The target is a DUF493 domain-containing protein from Succinimonas.

Target sequence: MIAAAFGEVLNFPCSVKFRFIGENSGELHDNVRKFFTEDLRIVPAEIAPGRISKNGRYLTLNVTVEVSSEDMMNTVYREGARVPLVVHVL

Starting nanobody (numbered sequentially along the chain): QVQLQESGGGLVQAGGSLRLSCAASGSTSDILKTGWYRQAPGKEREFVAAIPDNGRAFYADSVKGRFTISRDNAKNTVYLQMNSLKPEDTAVYYCAVLVLDDDFETYWGQGTQVTVSS

Predicted complex (target, then binder):
């Protein structure tokens, strides 16, 4: 699923909240944080834990970050899903 | 477990409109995203539109400006309003939900036929 399919107009830069769904392990948070800080070279305003699946296998992380362009937003959806332990980005 | 019931398909002339519905039942509170996919004869199933449970809807380029996805949380139902229909929109339309469970699975409906005549 490609973020470029949104079609709506956003005024960049803007604050965006992404949900990273991943395996519930001690490394998930750092893997997601490093994706932003090391690969995208930005510091999220917040990375907060969210919902956990019934038996605890999956965890959501709510990431609030300033997004400078539609291309950056599309990169997060595409490349964020490839971060170790991450299974989906919403 | 989530069960999905699609409805609203049918035969319509080019330029016309249809509204598809996807009613969800069962463990609906764990749904992360609901989407519509379609499959025309001889083609692979392709993405049409999706709406996250707490986010902005998104669309395939081929349907932007013509199709609108929306949600009625009170009815656990997601709609696809299809306007300015074209013969190339002819397909079986499937509802799918992504669920936050320990299997992390996508659940699919049975599909509803949309036929657009020229």

All structures and binding outcomes described here were computed, and none was measured experimentally.

## Design 1

S29E+D102N ranked worse than the starting sequence, which remained the parent. In the parent, the backbone of CDR1 residue S29 hydrogen-bonded to target R51, while D102 in CDR3 hydrogen-bonded to target S53, N55 and R57. The mutant could not be placed reliably on the target, so neither the added charge at 29 nor the lost charge at 102 could be singled out.

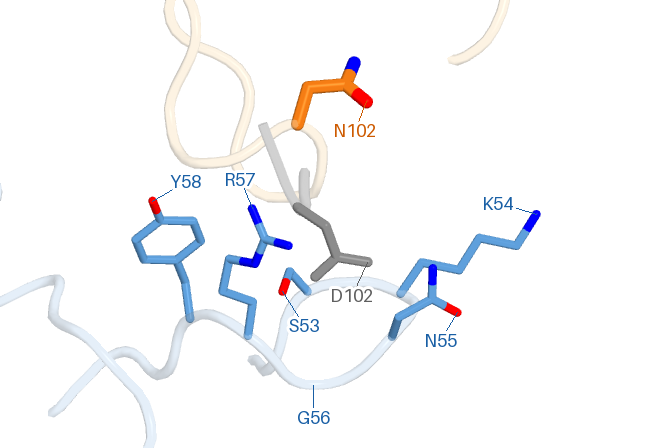
D102N, laid onto the parent's pose near target S53, N55 and R57, with the old side chain in gray, the new one in orange and target residues in blue. Here and below, any dashes link polar atoms that lie close in one sampled model; the text follows the consensus of the predictions, so the two can differ.

## Design 2

I31L left predicted binding essentially unchanged and was not kept. I31, in CDR1, only grazed target R51, and leucine made no persistent contact. Exchanging similar aliphatic side chains at the margin of the interface appeared to matter little.

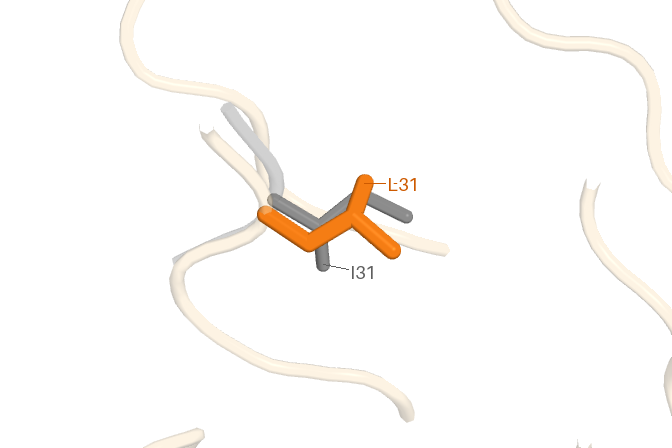
I31L, with no target residue close enough to be drawn.

## Design 3

R56I+F58L, both in CDR2, ranked about level with the parent sequence and was not adopted. The nanobody settled differently: position 56 moved from target E8 and L10 to the hydrophobic V16 and M73, and position 58 from target M1 and F6 to Y77. CDR3 gained hydrogen bonds to target K54, N55 and Y58, but the binder's S29 and D53 lost their bonds to R51, and its N54 lost a hydrogen bond to R19. These gains and losses may have cancelled.

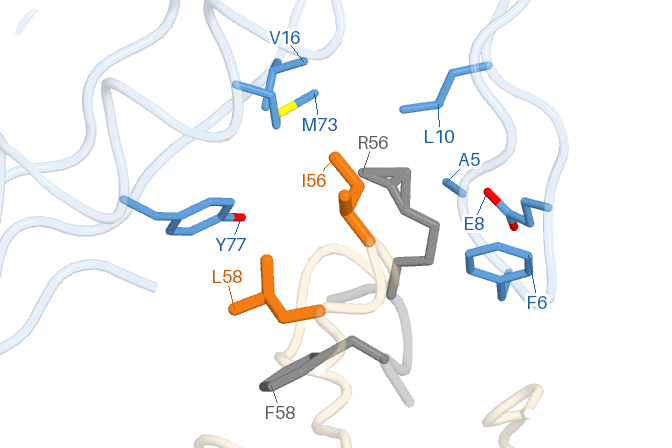
R56I+F58L among target F6, E8, L10, V16, M73 and Y77.

## Design 4

With R56F alone, predicted binding was weaker, and the parent was retained. R56 had rested against target E8 and L10, where arginine offers both a flexible aliphatic stem and a positive charge. A rigid phenyl ring may have fitted this site poorly, although the mutant gave no dependable binding geometry with which to check that inference.

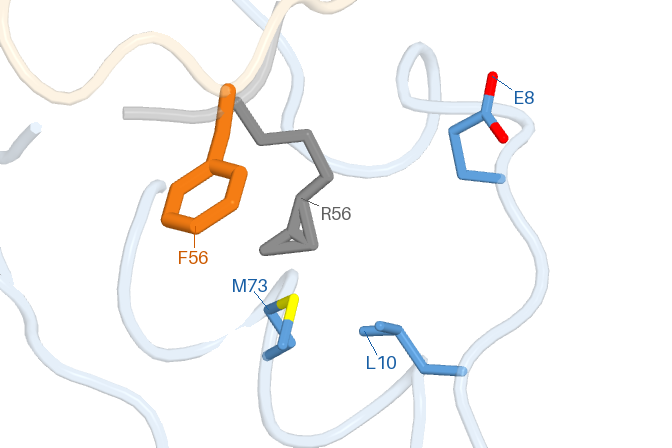
R56F, laid onto the parent's pose beside target E8, L10 and M73.

## Design 5

K33I+A50Y+Y59D was predicted to destabilize the complex greatly and was discarded. K33 in CDR1 had hydrogen-bonded to target H88 and lain against L90. In CDR2, A50 had no lasting contact, whereas Y59 paired backbone to backbone with target A5. The mutations removed an amine, added bulk and replaced a ring with an acid, but no reliable arrangement emerged to show which mattered.

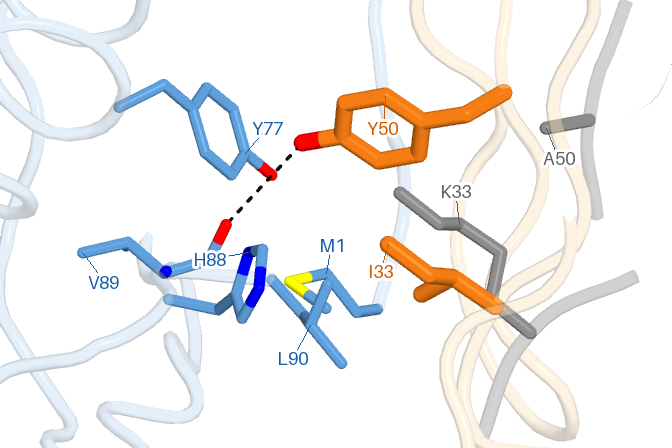
K33I+A50Y near target M1, Y77, H88 and L90.

## Design 6

R56F+D102E ranked below the parent sequence and was dropped. The complex was too uncertain to show whether the contacts of R56 with target E8 and L10, or those of D102 with S53, N55 and R57, survived. Glutamate keeps the charge of aspartate but extends its reach. Because R56F had already been unfavorable alone, the result said little about that extension.

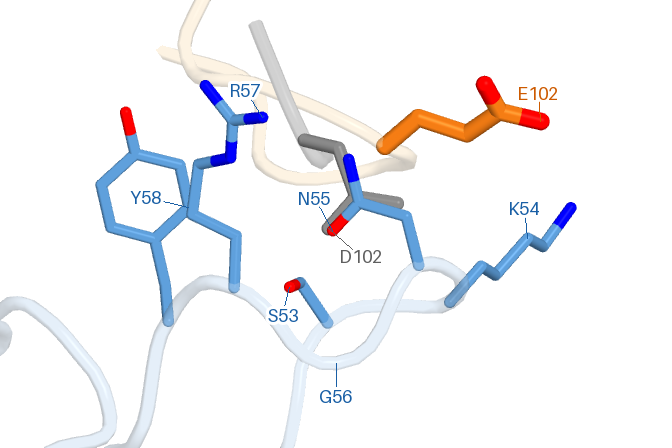
D102E beside the target segment from S53 to Y58.

## Design 7

A57I was predicted to stabilize the complex, and this design became the parent sequence. A57 in CDR2 had only brushed target F6, whereas I57 formed a backbone-to-backbone hydrogen bond with G7. Nearby, binder Y59 came against G7, R56 gained a hydrogen bond to target Y77, and N54 now bonded to target R19 through its backbone. Beta-branched residues favor extended conformations, so isoleucine may have helped align CDR2 with the target's N-terminal strand.

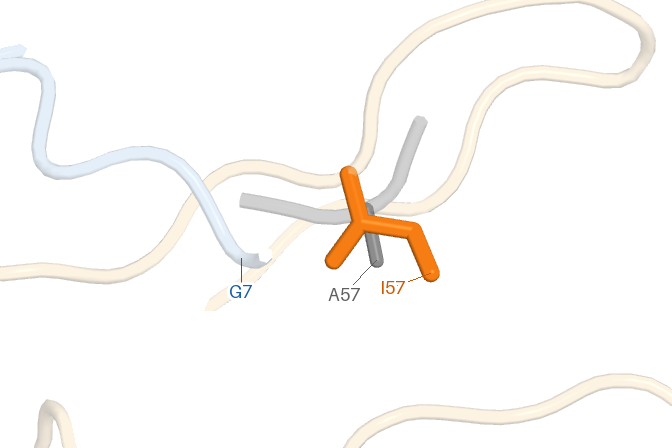
A57I next to target G7.

## Design 8

Predicted binding was far weaker with D53L, which was rejected. D53 in CDR2 had formed salt bridges with target R19 and R51, and without it the nanobody had no well-defined placement. Leucine is similar in size and shape but cannot compensate the arginines' charge. This single mutation therefore pointed to the carboxylate as an important anchor.

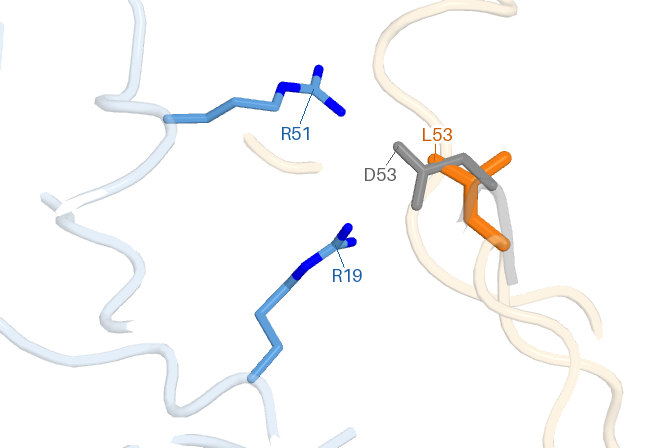
D53L with target R19 and R51.

## Design 9

K33N+R56Y+D102Q ranked worse, leaving the parent sequence in place. N33 still touched target L90 but lacked lysine's hydrogen bond to H88. Y56 lay against target L10, V16 and M73, giving up arginine's contact with F6 and its hydrogen bond to Y77. Q102 engaged only N55 of the target loop, although binder D103 gained a salt bridge to R57. Each mutated position lost polar interactions, and their separate effects were unresolved.

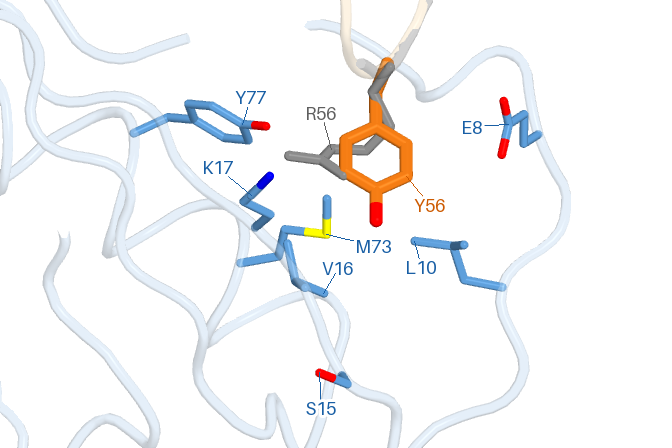
R56Y near target L10, V16, M73 and Y77.

## Design 10

D30S weakened predicted binding and was not carried forward. D30 in CDR1 had formed a salt bridge with target R51, while the neutral serine made no sustained contact. Binder D53 and L100 also disengaged from R51, and K33 lost its hydrogen bond to H88. New CDR3 contacts with target N55 and Y58 did not make up the difference, suggesting that the acid at 30 helped organize the interface around R51.

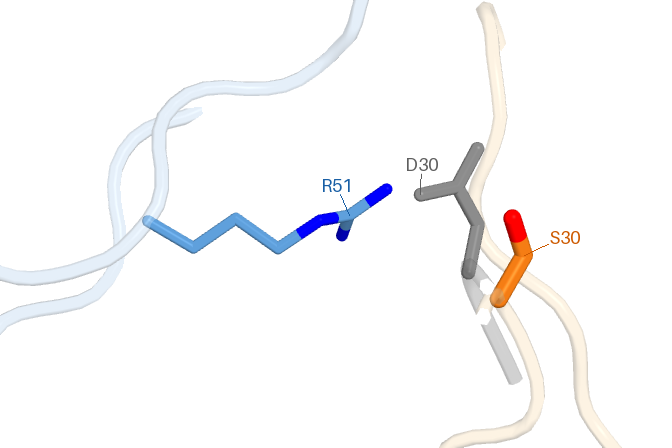
D30S beside target R51.

## Design 11

R56K+L98V ranked far below the parent sequence and was set aside. R56 had contacted target F6, M73 and Y77, and L98 in CDR3 had leaned on H88. Neither replacement kept a stable contact, and framework Y37 instead met target I2. Lysine lacks arginine's broad guanidinium group and valine is shorter than leucine, so these seemingly conservative mutations may each have removed useful surface.

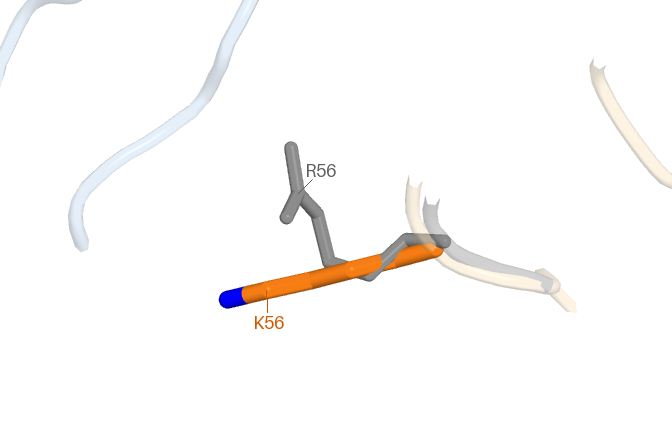
R56K, with the old binder laid onto the new pose and no target residue near enough to be drawn.

## Design 12

F58K+D102Y+F104P made no appreciable difference to predicted binding, so the parent stood. In a repositioned complex, K58 only skimmed target N74 and Y77, where F58 had lain against A4, F6 and Y77. P104 in CDR3 kept target Y58 and H88 but lost I21 and V87. Y102 rested along target K54 and N55 and hydrogen-bonded through its backbone to S53 and N55.

Elsewhere, binder R56 reached V16, D101 paired with the K54 backbone, and framework K64 formed a salt bridge with E70. These gains may have offset the reduced hydrophobic contact and the loss of the binder-to-target pairs L32–I21, K33–H88 and D53–R51.

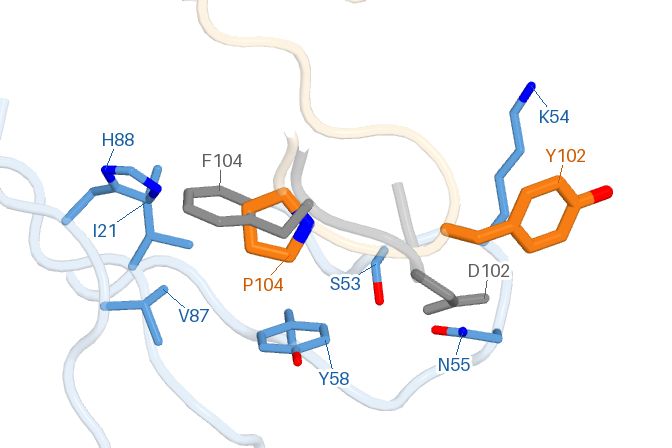
D102Y+F104P near target I21, K54, N55, Y58, V87 and H88.

## Design 13

N54E+R56I strengthened predicted binding, and both CDR2 mutations joined A57I in the parent sequence. E54 preserved the backbone hydrogen bond to target R19, lay against that residue, and added salt bridges to K17 and R19. I56 retained contact with target F6 but not with M73 or Y77. A longer, acidic side chain suited the basic patch, and removing the nearby arginine may have reduced repulsion. Neither mutation was tested alone, so the credit belonged to the pair.

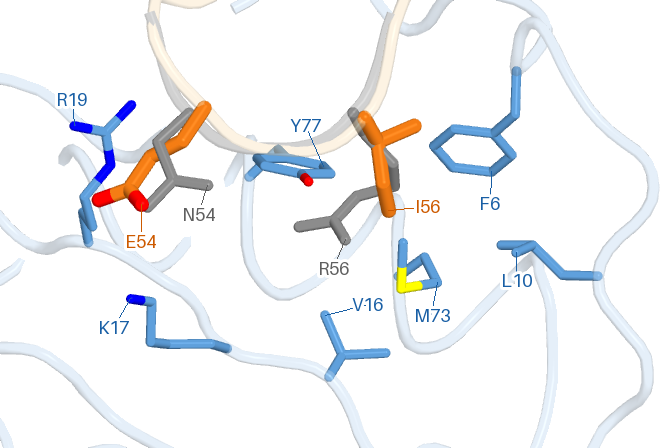
N54E+R56I with target F6, K17, R19, M73 and Y77.

## Design 14

S29Y+L98R was predicted to destabilize the complex and was not retained. S29 had hydrogen-bonded through its backbone to target R51, which Y29 scarcely reached. R98 made only glancing contact with target H88, where leucine had sat closely. Both larger side chains thus engaged less of the target, and a charged group may have been ill suited to the site at 98.

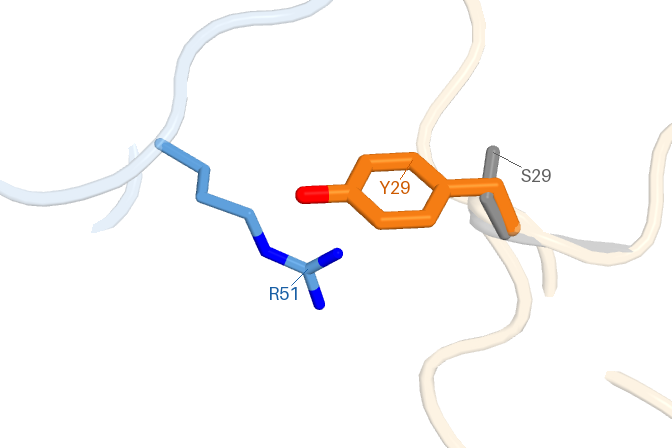
S29Y beside target R51.

## Design 15

D101G+D102Y+F104L ranked better and became the parent sequence. D101 had been marginal to target S53 and Y58, whereas G101 hydrogen-bonded backbone to backbone with K54. Y102 replaced aspartate's side-chain hydrogen bonds with backbone pairing to K54 and N55, and lay against both. L104 kept target I21, Y58 and H88 but not V87.

Binder D103 took over as the acidic partner of this target loop, hydrogen-bonding to N55 and forming a salt bridge with R57. The S29–R51 and K33–H88 hydrogen bonds disappeared, so neither appeared essential. Glycine's flexibility may have eased the loop pairing, but the individual contributions of these CDR3 mutations were not isolated.

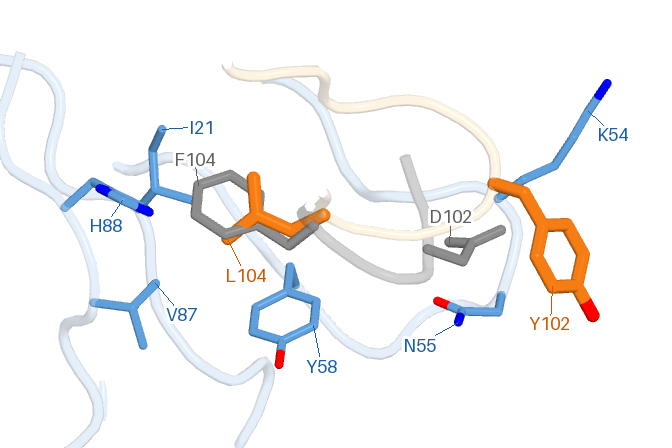
D102Y+F104L near target I21, K54, N55, Y58 and H88, with the old binder laid onto the new pose.

## Design 16

With D30L+L98W, predicted binding was much weaker, and neither mutation was kept. L30 could not reproduce the salt bridge to target R51, consistent with the penalty for D30S. W98 touched and hydrogen-bonded to target H88 but lost leucine's contact with L90. Binder L32 also lost L90, and L104 traded H88 for V87, while D103 came against target Y58. The bulky indole may have disturbed this hydrophobic cluster, although the lost acid could account for much of the decline.

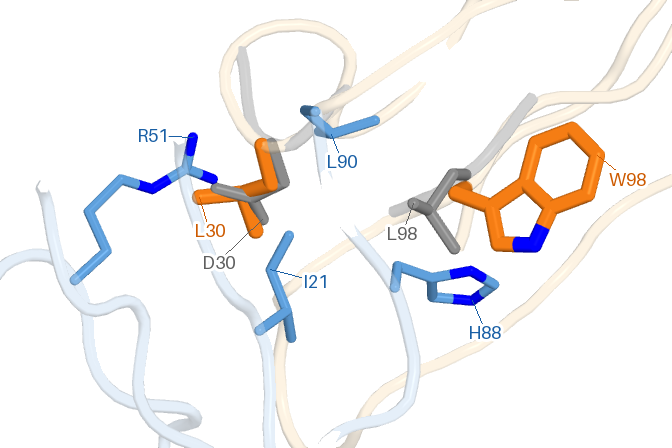
D30L+L98W with target I21, R51, H88 and L90.

## Final sequence and target preferences

Design 15, carrying N54E+R56I+A57I+D101G+D102Y+F104L, was the best overall. It ranked far better than the starting nanobody, and its interface was predicted with confidence.

Final nanobody: QVQLQESGGGLVQAGGSLRLSCAASGSTSDILKTGWYRQAPGKEREFVAAIPDEGIIFYADSVKGRFTISRDNAKNTVYLQMNSLKPEDTAVYYCAVLVLGYDLETYWGQGTQVTVSS

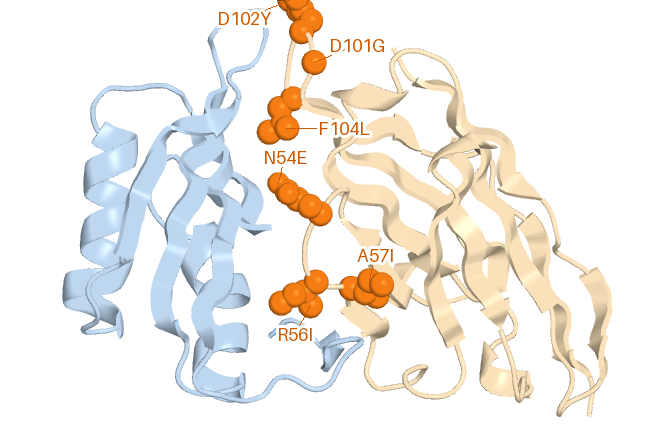
The whole final complex, with the target in pale blue, the binder in pale orange and side chains that differ from the start as orange spheres.

The predictions favored acidic side chains facing the target's basic residues. In the final model, binder D30 paired with R51, D53 with R19, E54 with K17 and R19, and D103 with R57. The evidence was clearest at 30 and 53, where removing the charge alone weakened predicted binding.

They also favored backbone pairing on both sides of the site. Binder I57 and Y59 bonded to target G7 and A5, supported by framework K64, and a beta-branched residue at 57 ranked better than alanine. In CDR3, G101 and Y102 followed target K54 and N55, with L100 against R51 and S53. An acid was dispensable at 102 in this arrangement, although every design with N, E or Q there ranked worse, always alongside other mutations.

Hydrophobic contacts completed the modelled interface. Binder I56 and F58 covered target F6, M73 and Y77, while L32, L98, L104 and K33 met the surface formed by I21, Y58, H88 and L90. Aromatic residues at 56 and smaller, charged or bulkier replacements for L98 appeared only in designs that ranked worse, though only R56F was tested alone. Overall, the predictions favored avoiding those substitutions, keeping the acids at 30 and 53, and using medium-sized aliphatic side chains at 56, 57 and 98.